# Reading a nanobody's interface with ribosomal protein bS16

The starting design was a 119-residue nanobody set against bS16, a protein of the bacterial small ribosomal subunit. Every structure here was computed, and each reported effect on binding comes from a calculation rather than an experiment.

Target sequence: MVVIRLSRGGAKDRPFYNVVVTDSRNRRDGRFIERVGFYDPSAKEGAEGVRFKLDRVNHWVGVGAQVSDTVARLLKGYKPAAA

Starting design: QVQLVESGGGLVQAGGSLRLSCAASGSISSDNIMGWYRQAPGKQRELVAAIDEDGMTIYADSVKGRFTISRDNAKNTVYLQMNSLKPGDTAVYYCNLRDFIDGYMREYWGQGTQVTVSS

Numbering is sequential along each chain, with no antibody scheme applied. The binder's CDR1 and CDR2 loops lay across the target's strands, where Asp31, Asp52 and Glu53 formed salt bridges with target Arg35, and Glu53 and Asp54 with target Lys53. Binder Ile33, Met56 and Ile58 gathered around target Phe38. CDR3 ran past the target's Arg31 and Phe32 to its Arg14, which paired with binder Glu107 and also touched the framework.

## CDR3 and the target's loops

The first trial, F100M, replaced a CDR3 phenylalanine that rested against the target's Asn18, Phe32 and Arg35. Under this variant, interaction with the target was predicted to be favoured, and it became the working design. Met100 kept the contacts with Phe32 and Arg35, though not Asn18. A flexible chain may have settled between them more easily than a rigid ring.

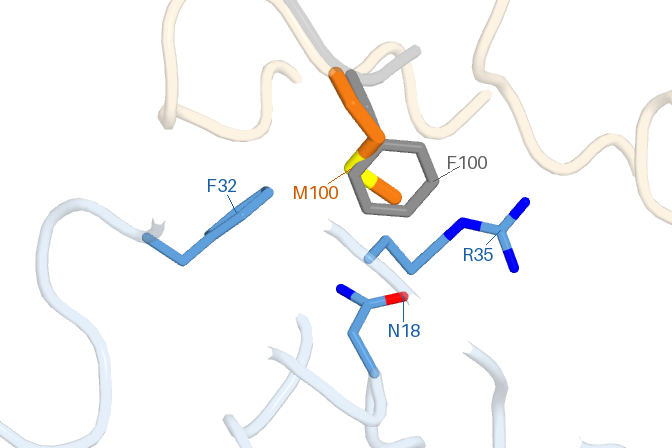
F100M beside target Asn18, Phe32 and Arg35, with the old side chain gray, the new one orange and target residues blue. Dashes in these pictures mark polar contacts in a single prediction; only those that persist from model to model count as bonds in the text.

D102Y changed an aspartate whose backbone hydrogen-bonded to target Arg31. The expected effect on affinity was severely detrimental. Tyr102 only grazed Arg31, and the bond was gone. Side chains influence backbone shape, so the aspartate may have helped hold the loop in position.

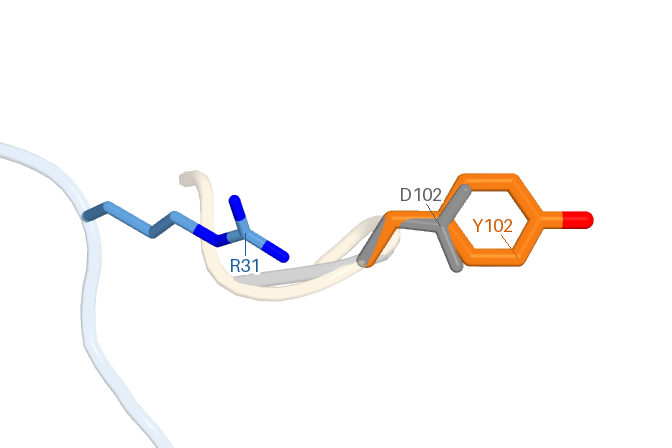
D102Y with target Arg31.

In the working design, binder Glu107 now lay against target Gly10 and hydrogen-bonded to the backbone of Ala11. With E107H, predicted affinity sank below that design's. His107 still touched Gly10 but made no bond to Ala11, suggesting that a carboxylate was the better partner for this exposed backbone.

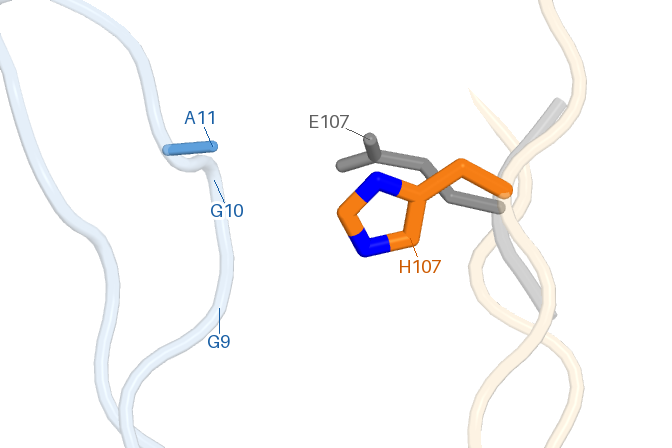
E107H with target Gly9, Gly10 and Ala11.

D52S/R98K altered two loops at once. Binder Asp52 had paired with target Arg35 and touched Phe38, while Arg98 leaned on target Phe16. The calculation left the working design as much the better binder. The variant had no reliable pose, so its contacts could not be read. Serine cannot form a salt bridge and lysine lacks arginine's flat tip, and either could have mattered.

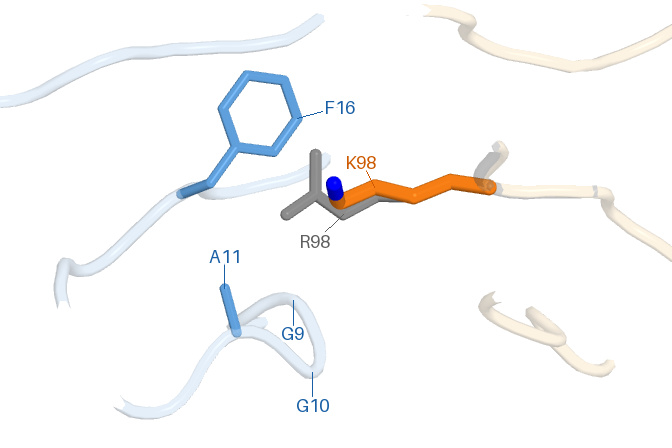
R98K near target Gly9, Gly10, Ala11 and Phe16, with the variant laid onto the earlier design's pose.

Y104F took the hydroxyl off a tyrosine that lay against target Arg31. The variant was modelled to engage the target about as strongly as the working design, which stayed in place. Phe104 touched both Gly30 and Arg31, and binder Asp61 gained a hydrogen bond to the backbone of target Lys44. The hydroxyl apparently contributed little.

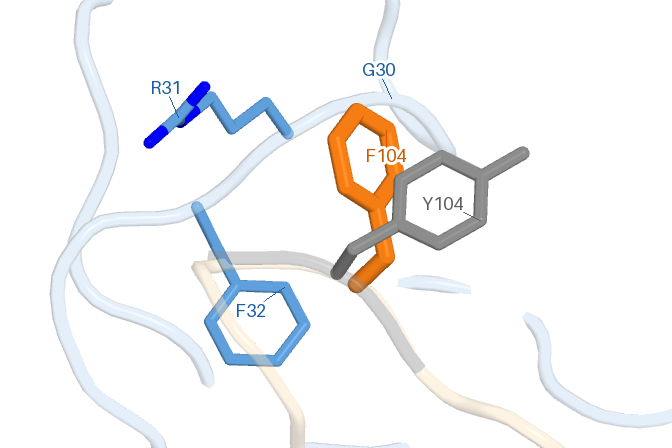
Y104F with target Gly30, Arg31 and Phe32.

D102T returned to the aspartate whose backbone bonded to target Arg31. Predicted affinity was reduced. Thr102 hardly reached Arg31, and framework Arg45 ended up near the target's like-charged Arg14. With a small side chain losing the bond just as tyrosine had, bulk alone seemed an unlikely explanation.

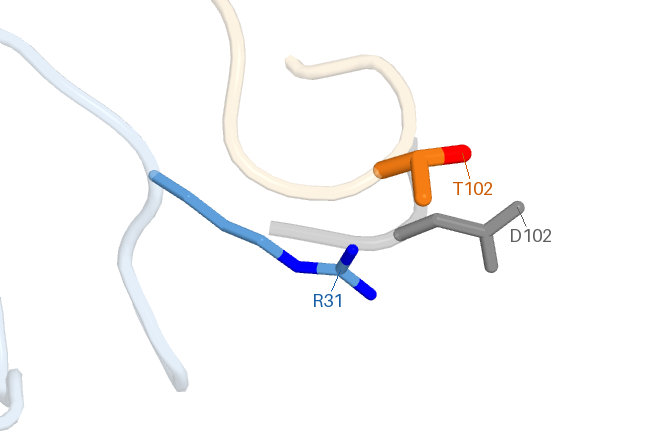
D102T with target Arg31.

## The strand face around Arg35 and Phe38

D54G/M56W changed two CDR2 residues: Asp54, which paired with target Lys53, and Met56, which nestled against target Phe38, Arg51, Phe52 and Lys53. Interaction was predicted to be strongly disfavoured. Trp56 kept the same neighbours, but Gly54 made no lasting contact, and framework Lys64 lost a salt bridge to target Glu48. The missing charge pairs may explain the result, although a poorly fitting tryptophan could also have contributed.

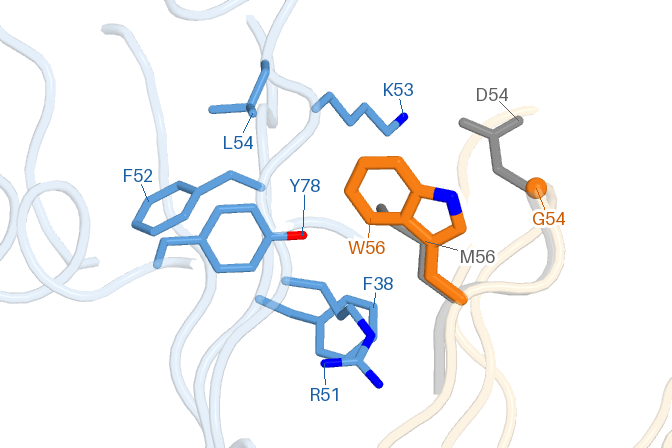
D54G/M56W with target Phe38, Arg51, Phe52, Lys53, Leu54 and Tyr78.

M100L/E107D made two conservative substitutions, at the methionine touching target Phe32 and Arg35 and the glutamate bonded to the target's Ala11 backbone. The computed effect on affinity was heavily detrimental, and no dependable pose emerged. Leucine branches where methionine does not, and aspartate is a carbon shorter than glutamate, so shape or reach may have been at fault.

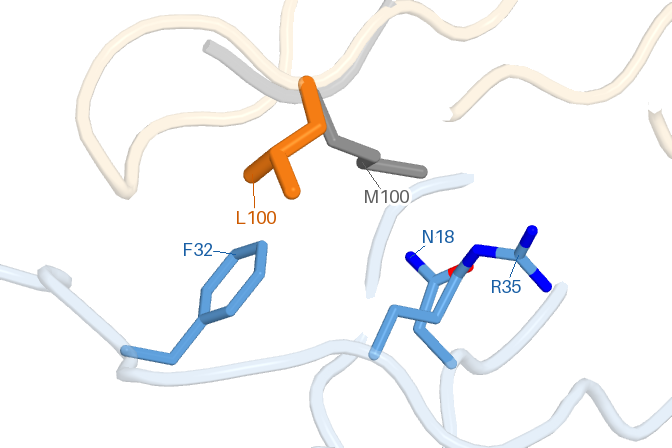
M100L with target Asn18, Phe32 and Arg35.

I33T/E107R paired a change at binder Ile33, by now in contact with target Phe16, Arg35 and Phe38, with another at the glutamate beside target Gly10 and Ala11. Predicted affinity fell far below the working design's, and the variant could not be placed with confidence. A polar group among aromatic rings and a positive charge facing an already basic target were both plausible liabilities.

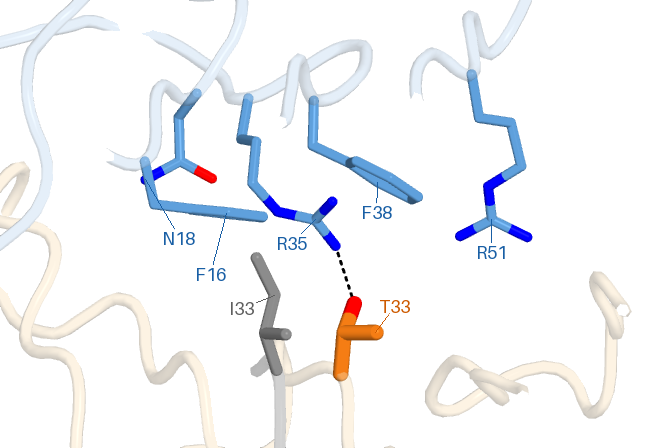
I33T with target Phe16, Asn18, Arg35, Phe38 and Arg51.

D31M/D52E replaced two of the binder's salt-bridge partners for target Arg35, the second of which also touched Phe38. The working design was predicted to remain by far the stronger binder. The variant's pose was too uncertain to interpret. One charge had been removed and another put on a longer side chain, which may have disrupted the acidic cluster around the arginine.

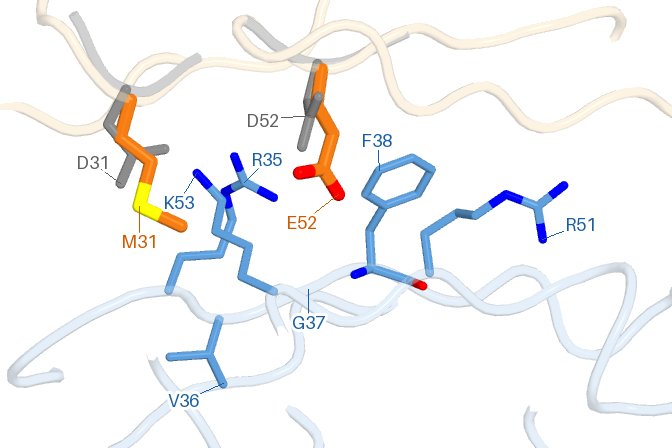
D31M/D52E laid onto the earlier design's pose, with target Arg35, Val36, Gly37, Phe38, Arg51 and Lys53.

D52F/M56Y put aromatic rings in place of Asp52, the partner of target Arg35, and Met56, which spanned target Phe38 and Arg51 to Lys53. This variant was modelled to engage the target much less strongly, with no trustworthy pose. Phenylalanine cannot supply the salt bridge, and two rings may have crowded Phe38, but their effects could not be separated.

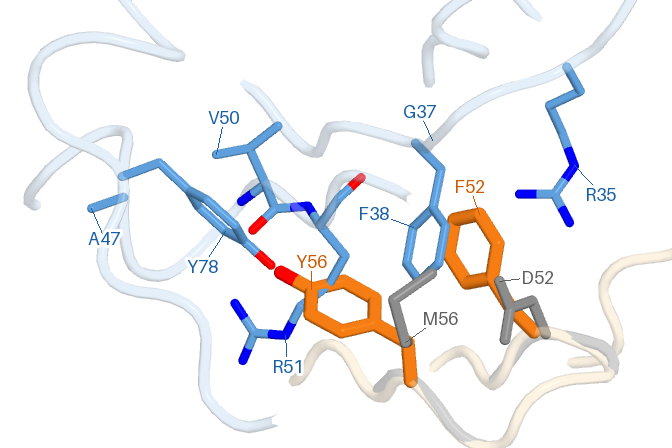
D52F/M56Y laid onto the earlier design's pose, with target Arg35, Gly37, Phe38, Ala47, Val50, Arg51 and Tyr78.

## The CDR3 tip and its base

D102E/Y104G changed both CDR3 residues that met target Arg31, one through a backbone hydrogen bond and the other through its ring. Expected affinity was reduced. Glu102 had no stable contact, and Gly104 merely brushed Gly30, Arg31 and Phe32. Between them, binder Gly103 lost its backbone-to-backbone bond with target Phe32. The pair probably loosened the loop tip, even though position 102 stayed negative.

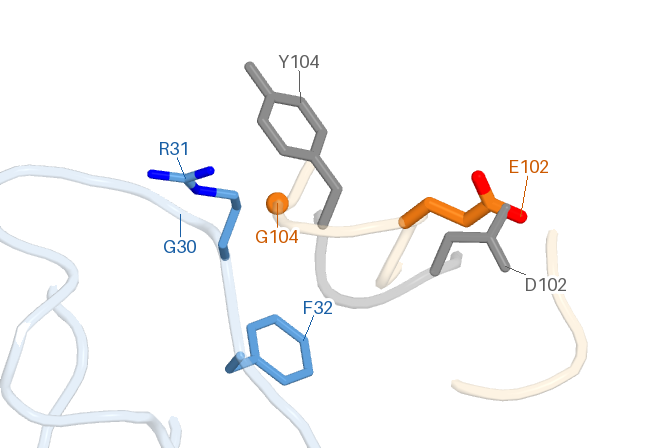
D102E/Y104G with target Gly30, Arg31 and Phe32.

A50F/R98Y enlarged binder Ala50, which had no consistent target contact, and replaced the arginine resting on target Phe16. The prediction was that interaction would be sharply disfavoured. Phe50 still did not engage the target, and Tyr98 still lay on Phe16, so the contacts did not explain the drop.

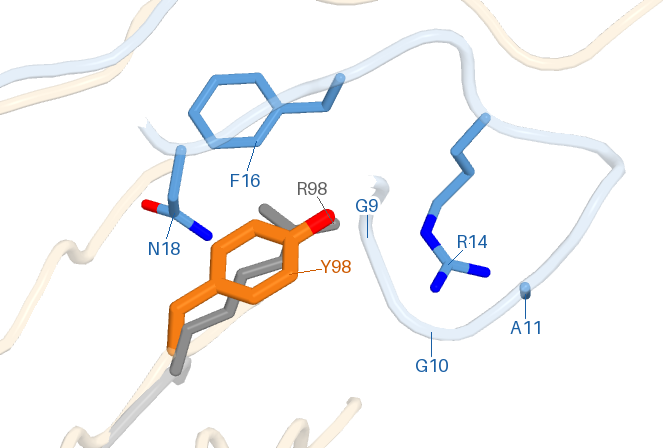
R98Y with target Gly9, Gly10, Ala11, Arg14, Phe16 and Asn18.

D52N/R98E neutralised the aspartate that touched target Arg35 and Phe38 and reversed the charge of the arginine on target Phe16. The predicted effect on affinity was detrimental, and the binder adopted a different pose. Asn52 hydrogen-bonded to the backbone of target Phe32 and Ile33 and leaned on the latter. Glu98 formed a salt bridge with target Arg56 but sat near the like-charged Glu34. These new contacts apparently did not make up for the original arrangement.

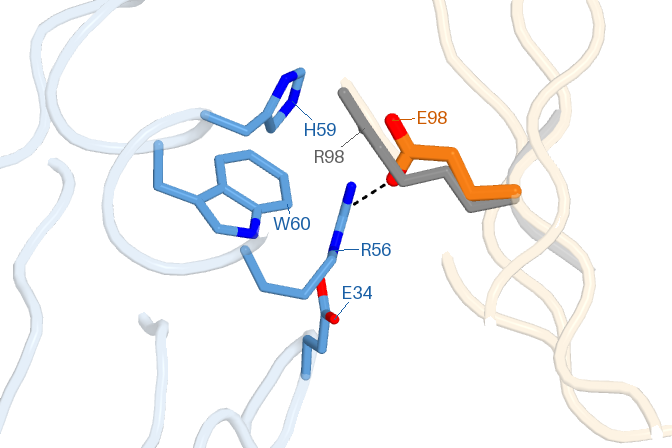
R98E with target Glu34, Arg56, His59 and Trp60, with the old binder laid onto the new pose.

## Along Gly9, Gly10 and Asn18

E107Q swapped the glutamate that touched target Gly10 and bonded to Ala11 for its neutral counterpart. Computed affinity dropped below that of the working design. Gln107 made only glancing contact with Gly10 and no bond to Ala11. Since the two side chains are nearly the same shape, the result pointed to the charged carboxylate itself.

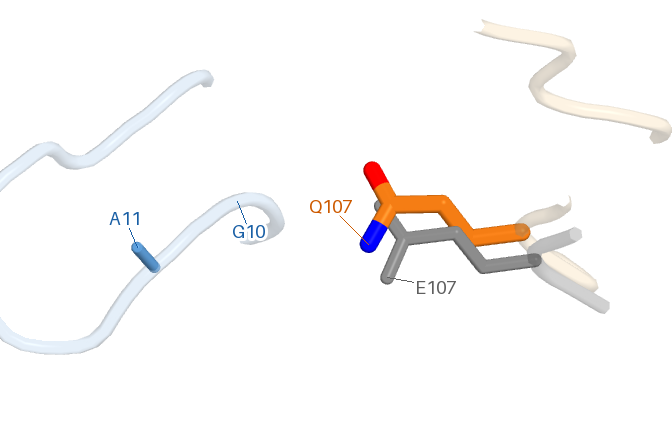
E107Q with target Gly10 and Ala11.

E107F offered a hydrophobic ring to the same stretch of target backbone, Gly10 and Ala11. The working design was expected to be the better binder by a wide margin. Phe107 lay on Gly10 without the hydrogen bond, as histidine had. Binder Asp61 gained a bond to the target's Lys44 backbone, but binder Arg45 came close to target Arg14, a possible repulsion. Packing seemed a poor substitute for the polar contact.

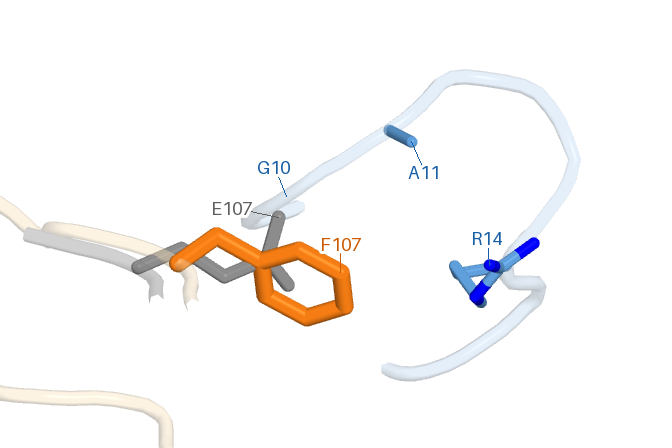
E107F with target Gly10, Ala11 and Arg14.

Y104R/M105E put charges in place of the tyrosine on target Arg31 and the methionine on target Gly9. The variant was predicted to engage the target far more strongly, and it became the working design. Arg104 kept the contact with Arg31 and added a hydrogen bond to the backbone of target Asp29, while Glu105 hydrogen-bonded to target Asn18. These long polar side chains probably helped by reaching partners their predecessors had not used, though neither was tested alone.

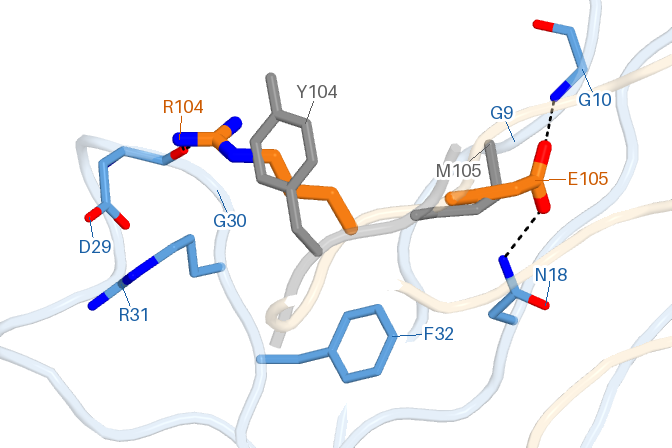
Y104R/M105E with target Gly9, Gly10, Asn18, Asp29, Gly30, Arg31 and Phe32.

E53D/E105Y shortened the glutamate bridging target Arg35 and Lys53 and replaced the one bonded to target Asn18. Predicted affinity was greatly reduced, and the variant found no convincing pose. Aspartate may have been too short to serve both basic residues, or tyrosine too bulky beside Asn18.

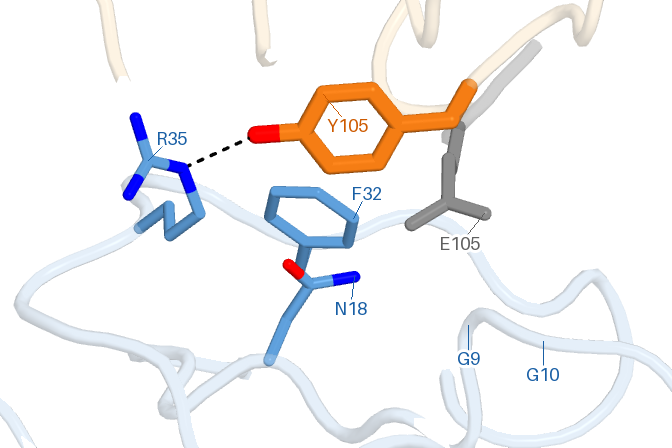
E105Y with target Gly9, Gly10, Asn18, Phe32 and Arg35.

## The whole interface

The best design overall carried F100M/Y104R/M105E, all in CDR3. It had a confidently modelled interface and was predicted to bind far better than the start.

Final design: QVQLVESGGGLVQAGGSLRLSCAASGSISSDNIMGWYRQAPGKQRELVAAIDEDGMTIYADSVKGRFTISRDNAKNTVYLQMNSLKPGDTAVYYCNLRDMIDGREREYWGQGTQVTVSS

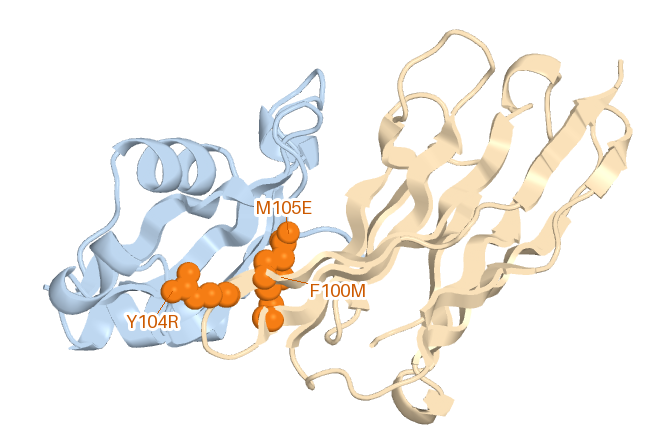
The final complex, with the target pale blue, the binder pale orange and the side chains that differ from the start as orange spheres.

The predictions favoured a binder that met the target's Arg35 and Lys53 with acidic side chains, here Asp31, Asp52, Glu53 and Asp54, and covered target Phe38 with the nonaromatic, hydrophobic Ile33, Met56 and Ile58. Binder Arg98 rested on target Phe16, and Lys64 paired with target Glu48. Where these positions were changed, it was always in double substitutions, so the evidence supported the arrangement more than any single residue.

In CDR3, the calculations preferred flexible methionine at 100 against target Phe32 and Arg35, and Arg104 with Glu105 for hydrogen bonds to the target's Asp29 backbone and Asn18. They also favoured keeping Asp102 and Glu107, since every replacement fared worse, although neither showed a steady target contact in the final model. Binder Gly103 held a backbone bond to target Phe32 that seemed worth preserving.

The changes to avoid, on these predictions, were removing or resizing the acids around Arg35 and Lys53, adding aromatic bulk to CDR2, and trading CDR3's polar residues at 102 and 107 for rings.